# Mutating an antibody Fv against human LAMTOR5

This site on LAMTOR5, a subunit of the human Ragulator complex, posed a mixed chemical problem. Its loops carried acidic and polar groups, while the neighboring helices and strands exposed hydrophobic side chains. A binder had to cover the nonpolar surface while offering partners to any polar groups it removed from water.

Target sequence: MEATLEQHLEDTMKNPSIVGVLCTDSQGLNLGCRGTLSDEHAGVISVLAQQAAKLTSDPTDIPVVCLESDNGNIMIQKHDGITVAVHKMAS

Starting Fv: VH: QVQLVQSGAEVKKPGASVKVSCKASGYTSTIRFIHWVRQAPGQGLEWMGRILPAYDVTKYAPRLQDRVTMTRDTSTSTVYMELSSLRSEDTAVYYCARLDDTPHDYWGQGTTVTVSS VL: DVVMTQSPLSLPVTLGQPASISCKSSQSLYLEGLKASLNWFQQRPGQSPRRLIYWVSDRDSGVPDRFSGSGSGTDFTLKISRVEAEDVGVYYCMQSKGGLSTFGQGTRLEIK

All structures and binding outcomes here were computed predictions, not measurements. Residues were numbered sequentially along each chain, without an antibody numbering scheme.

In the starting model, the first VH loop lay against target D80, G81 and I82, and the second met target T4, L5 and H8. VH R50 and D101 formed salt bridges with target D25 and K78, respectively, while VL covered target S26, Q27, V47 and Q50. A script chose the mutations and applied them to the best design so far, called the working design.

## Trial 1: VH I31L/VL D58N

VH I31 rested against target I82 and shared a backbone hydrogen bond with target G81, while VL D58 had no lasting target contact. Predicted binding improved after the pair, and both mutations entered the working design.

VH L31 kept those contacts and also reached target D80, although VH Y55 lost its backbone bond to target L5. Leucine branches farther from the backbone and may have fitted better, but neither mutation was tested alone.

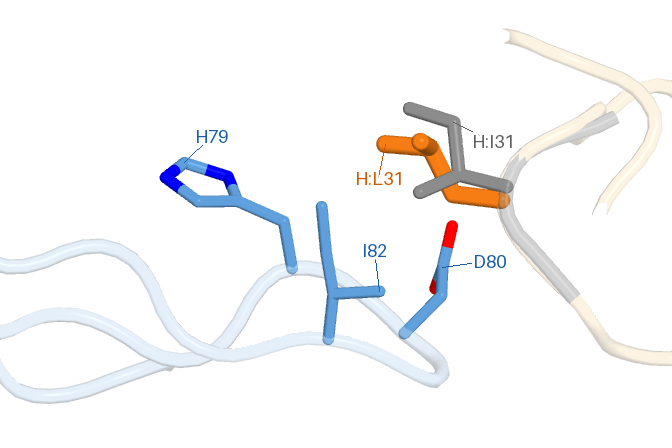
VH I31L near target H79, D80 and I82, with the old side chain gray, the new one orange and target residues blue. In every panel, a dashed line is a polar contact in that particular model; the text counts only contacts that most of the models share.

## Trial 2: VH L31Y

VH L31 lay against target D80 and I82. Tyrosine here was expected to leave affinity about the same, and leucine stayed.

The ring touched target H79 and I82, and the backbone bond to target G81 survived. Gains elsewhere may have offset losses, which included the salt bridge from VH R72 to target E2.

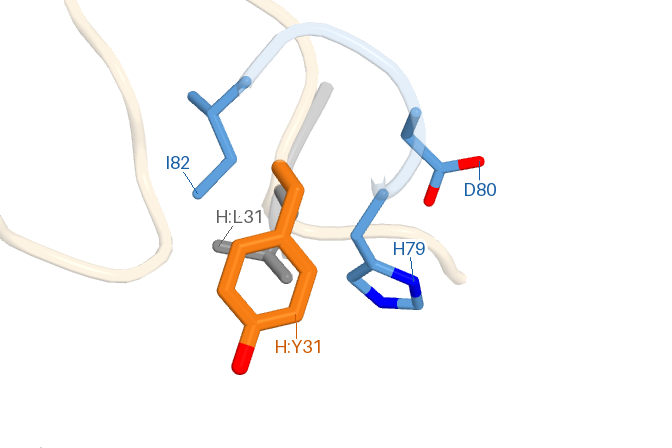
VH L31Y beside target H79, D80 and I82.

## Trial 3: VH Y55F

VH Y55 nestled against target T4, L5 and H8. For predicted binding, Y55F was severely detrimental, and it was discarded.

The complex could no longer be modeled reliably. Phenylalanine lacks only the hydroxyl, which suggested that this group mattered, although the working design's contacts did not show why.

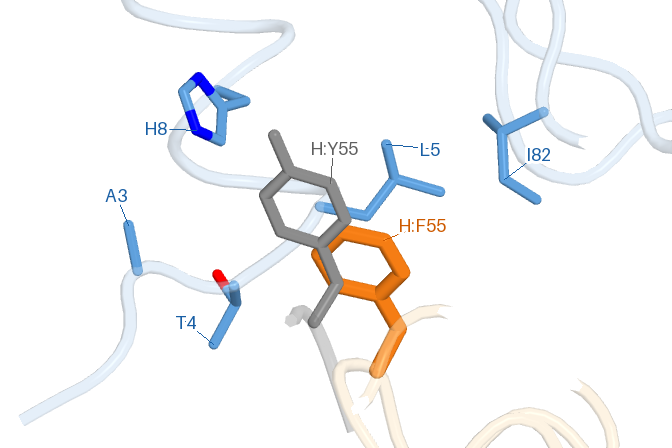
VH Y55F with target A3, T4, L5, H8 and I82.

## Trial 4: VH H104K

VH H104, in the third VH loop, made no persistent target contact. Following H104K, the Fv was predicted to bind more weakly, so histidine remained.

Lysine also found no partner, but VH Y55, V57 and R72 lost interactions with target H8, L5 and E2, respectively. Other contacts formed, so an indirect shift of the interface seemed the likeliest cause.

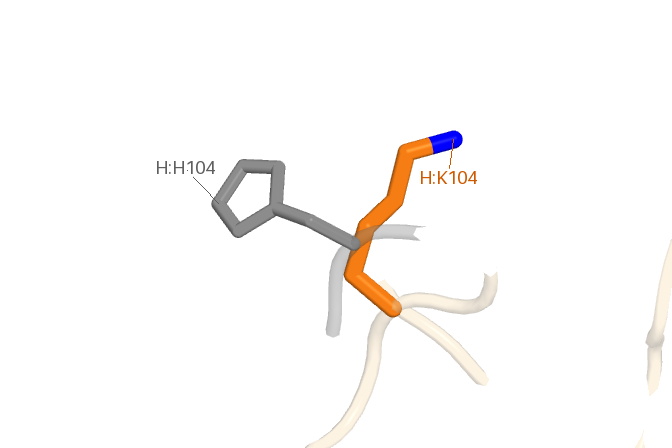
VH H104K, with no target residue close enough to draw.

## Trial 5: VH Y55L

Leucine replaced the VH tyrosine that covered target T4, L5 and H8. With Y55L, the modeled Fv held the target far less firmly, and the mutation was dropped.

No dependable binding arrangement emerged. Together with the phenylalanine result, this suggested that hydrophobicity alone was insufficient here.

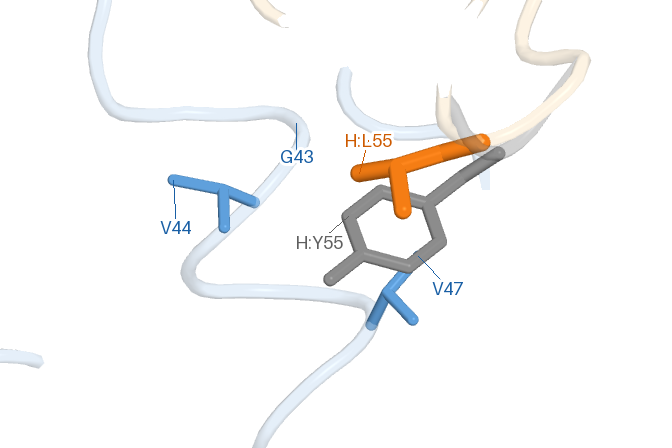
VH Y55L with target G43, V44 and V47, the old binder overlaid on the new pose.

## Trial 6: VH D101Y

VH D101 formed a salt bridge with target K78. Relative to the working design, D101Y lowered computed affinity sharply and was rejected.

The Fv's placement became uncertain. Removing the negative charge and adding a bulky ring could both have contributed.

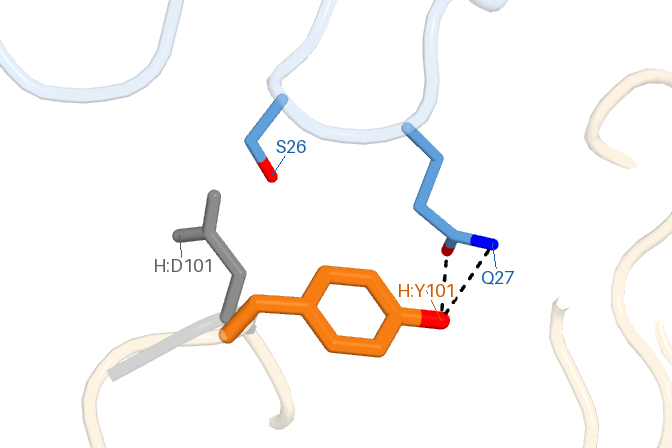
VH D101Y with target S26 and Q27, the old binder overlaid on the new pose.

## Trial 7: VL S37N

VL S37 touched target Q27 and hydrogen-bonded to it. Predicted binding deteriorated after S37N, and serine was retained.

The model gave no trustworthy geometry. Asparagine can also form hydrogen bonds, but its larger amide may not have fitted where the small hydroxyl sat.

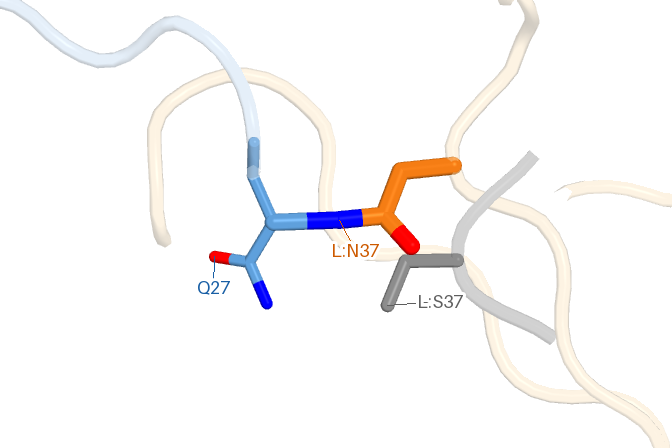
VL S37N beside target Q27.

## Trial 8: VH R32S

VH R32 leaned on target D80 and formed a salt bridge with it. R32S was expected to leave affinity essentially intact, and the working design stood.

Serine only grazed target D80 and G81, but VH S29 and F33 gained packing against those residues, respectively. These neighbors may have compensated for the missing charge pair.

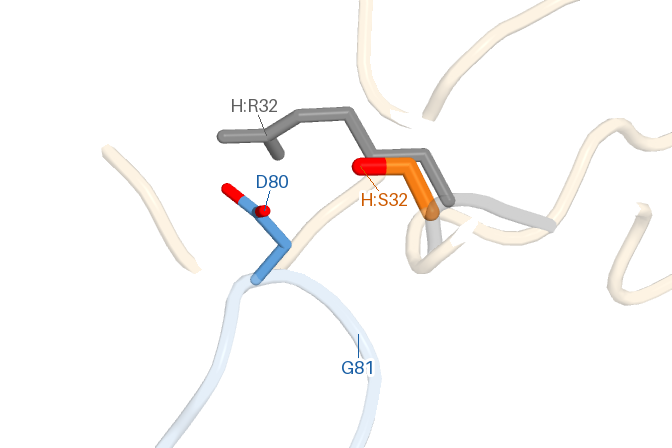
VH R32S near target D80 and G81.

## Trial 9: VL E32P

VL E32 only brushed target V47. For predicted binding, E32P was beneficial, and it joined the working design.

Proline made just as little contact, but nearby VL L34 now settled against target Q27. Because proline restricts the backbone, it may have favored a loop shape that presented this neighbor better.

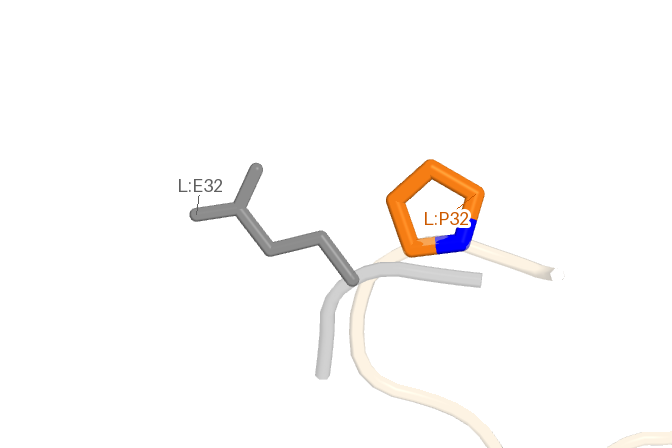
VL E32P, with no target residue near enough to draw.

## Trial 10: VH R32Y/VL K35D

VH R32 paired with target D80, whereas VL K35 had no regular target partner. Following both mutations, the Fv was predicted to bind more weakly, and neither was kept.

The tyrosine merely skimmed target G81, and the aspartate made no stable contact. VH L31 lost its packing against target I82, and VH R72 its salt bridge to target E2. This trial alone could not assign the cost to either mutation.

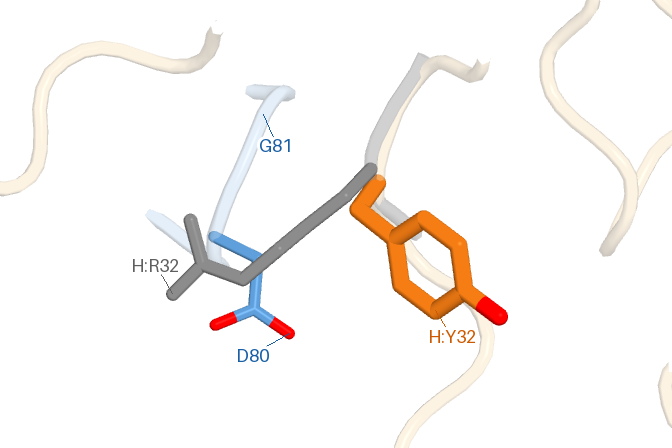
VH R32Y, from the paired mutations, near target D80 and G81.

## Trial 11: VH R32Y

The VH arginine facing target D80 was now replaced on its own. With R32Y, the modeled Fv held the target about as firmly, and arginine stayed.

Tyrosine lay against target D80 and hydrogen-bonded to it, plausibly replacing the salt bridge. This implicated VL K35D, alone or in combination, in the preceding loss.

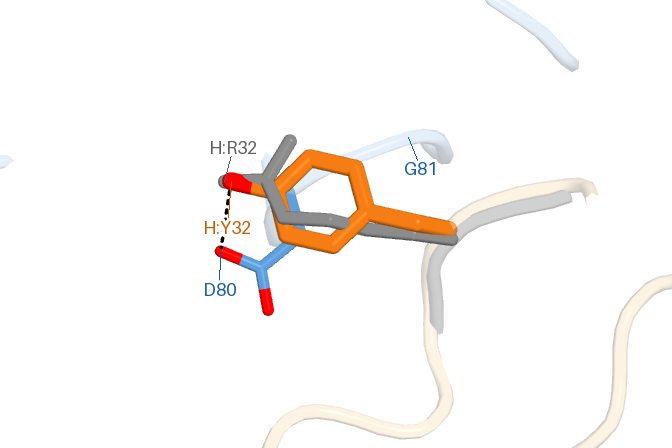
VH R32Y beside target D80 and G81.

## Trial 12: VH R32E/VL S37T

VH R32 was salt-bridged to target D80, and VL S37 was hydrogen-bonded to target Q27. Against the working design, the pair greatly lowered computed affinity and was set aside.

No credible complex resulted. Glutamate might have repelled target D80, or threonine's extra methyl might have crowded target Q27, but the effects could not be separated.

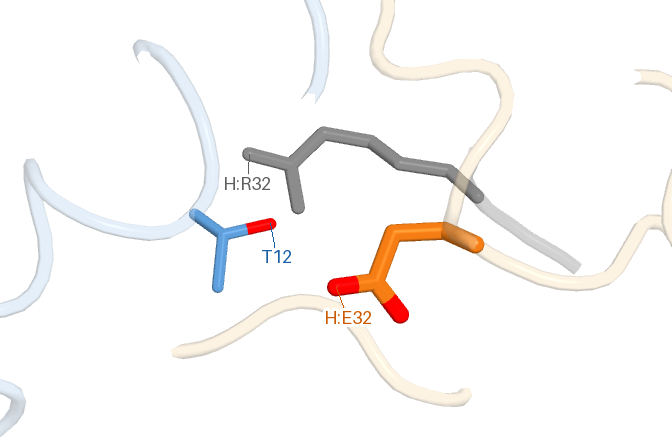
VH R32E with target T12, the old binder overlaid on the new pose.

## Trial 13: VH Y55L

VH Y55 still contacted target T4, L5 and H8 when leucine was tried with VL P32 present. Predicted binding deteriorated steeply, and tyrosine remained.

The binding geometry was again unresolved. The altered VL loop had apparently not eased the dependence on this tyrosine.

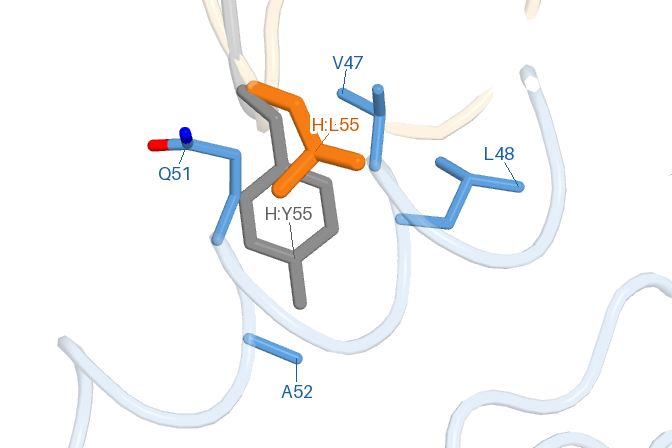
VH Y55L with target V47, L48, Q51 and A52, the old binder overlaid on the new pose.

## Trial 14: VH L31Y

VH L31 now touched target I82 and kept its backbone bond to target G81. In this background, L31Y was expected to lower affinity slightly and was not adopted.

Tyrosine preserved both interactions, and hydrogen bonds appeared elsewhere, including between VH Y55 and target H8. The contacts did not explain the small decline.

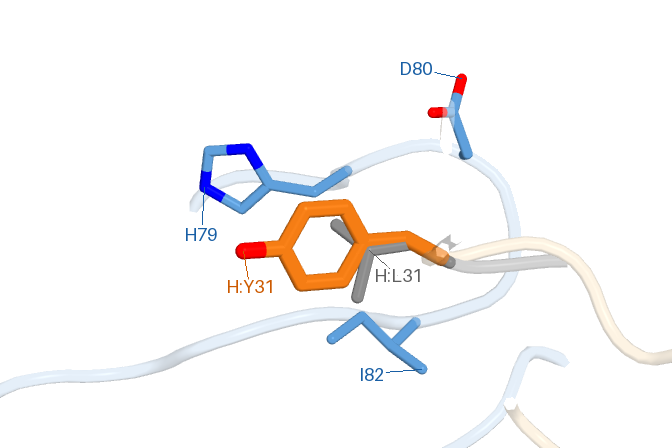
VH L31Y near target H79, D80 and I82.

## Trial 15: VH D101Q

A neutral amide replaced the VH carboxylate paired with target K78. In terms of predicted binding, D101Q was detrimental, so aspartate stayed.

Glutamine scarcely reached target S26 and Q27, and the salt bridge was gone, as was that between VH R72 and target E2. With tyrosine also disfavored, negative charge seemed important at this position.

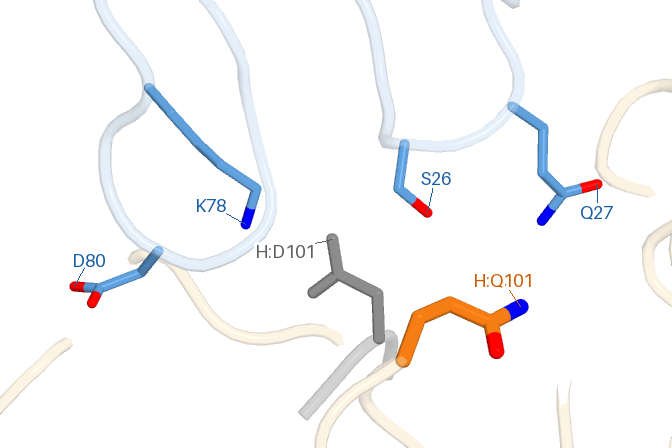
VH D101Q with target S26, Q27, K78 and D80.

## Trial 16: VH L31H/VL G33F

VH L31 engaged target G81 and I82, while VL G33 lightly touched target V47. Following the pair, the Fv was predicted to bind much more weakly, and both were discarded.

The model could not place the Fv with confidence. Histidine may have suited target I82 poorly, or phenylalanine may have distorted the VL loop, but neither was tested separately.

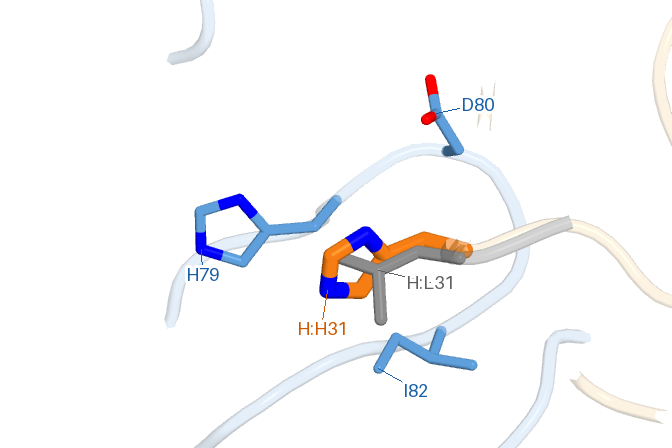
VH L31H beside target H79, D80 and I82.

## Trial 17: VL L34I

VL L34 sat against target Q27 and V47. With L34I, the Fv was predicted to hold the target about as firmly, and leucine was retained.

Isoleucine kept target V47 and exchanged target Q27 for Q50, suggesting that either aliphatic shape served. VH R72 lost its salt bridge to target E2 without an evident net cost.

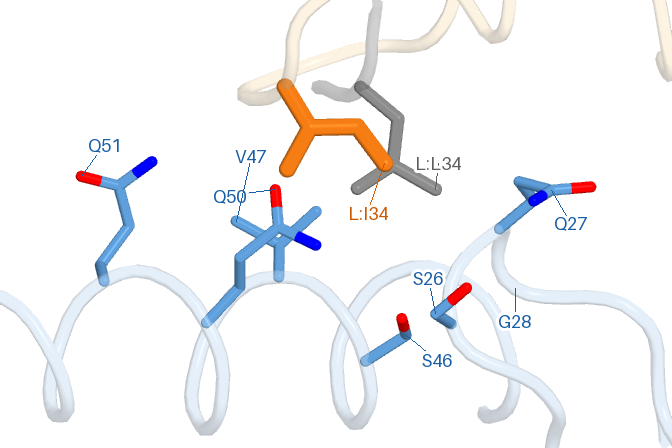
VL L34I among target residues including Q27, V47 and Q50.

## Trial 18: VL L31N

VL L31 made only glancing contact with target Q27. Relative to the working design, L31N raised computed affinity greatly and was carried forward.

Asparagine hydrogen-bonded to the backbone of target Q27, and VH R72 gained a bond to the backbone of target A3. The benefit probably came from exchanging a little-used hydrophobic side chain for an amide that satisfied a polar backbone group.

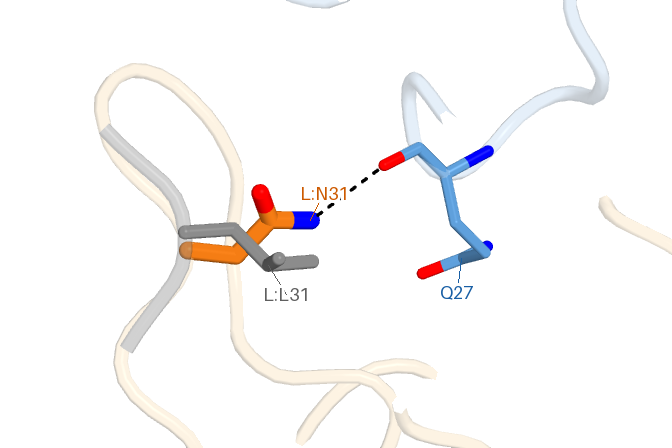
VL L31N beside target Q27.

## Trial 19: VH R32Y/VH Y55F

VH R32 paired with target D80, while VH Y55 covered target T4, L5 and H8 and shared a backbone bond with that leucine. Predicted binding deteriorated severely after the pair, leaving the working design unchanged.

No reliable structure was obtained. The earlier single mutations pointed to Y55F as the likelier cause, although they had been tested in other backgrounds.

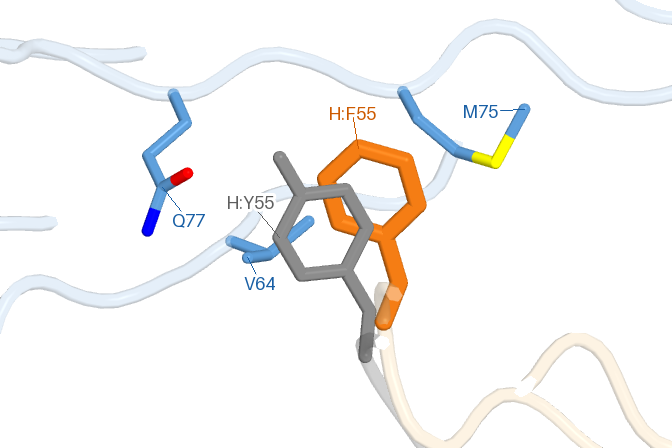
VH Y55F with target V64, M75 and Q77, the old binder overlaid on the new pose.

## The final design

The best design came from trial 18 and carried VH I31L with VL L31N/E32P/D58N. It was predicted to bind far better than the starting Fv, and its interface was modeled with confidence.

Final Fv: VH: QVQLVQSGAEVKKPGASVKVSCKASGYTSTLRFIHWVRQAPGQGLEWMGRILPAYDVTKYAPRLQDRVTMTRDTSTSTVYMELSSLRSEDTAVYYCARLDDTPHDYWGQGTTVTVSS VL: DVVMTQSPLSLPVTLGQPASISCKSSQSLYNPGLKASLNWFQQRPGQSPRRLIYWVSNRDSGVPDRFSGSGSGTDFTLKISRVEAEDVGVYYCMQSKGGLSTFGQGTRLEIK

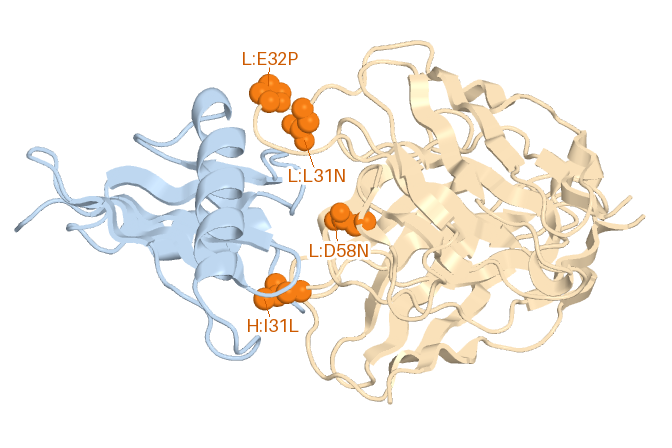
The final complex, with the target pale blue, the binder pale orange and side chains that differ from the start as orange spheres.

## What LAMTOR5 wanted from a binder

In VH, the predictions favored tyrosine at 55 against target T4, L5 and H8, and aspartate at 101 opposite target K78. Leucine at VH 31 suited target I82, though its gain could not be separated from VL D58N. VH 32 tolerated arginine, serine or tyrosine beside target D80. VH F33 and R50 at target D25, and the VH framework at target E2, also formed part of the interface but were never mutated.

In VL, the predictions favored an amide at 31 for the backbone of target Q27, proline at 32, an aliphatic side chain at 34 against target V47, and a small serine at 37.

They disfavored purely hydrophobic replacements for VH Y55, uncharged replacements for VH D101, asparagine at VL 37 and, despite its lack of direct contact, lysine at VH 104. VH R32E, VH L31H, VL G33F, VL K35D and VL S37T warranted caution, although each was tested only in a pair. Overall, the predictions favored preserving the VH tyrosine and aspartate while fitting the first VL loop to the polar surface around target Q27.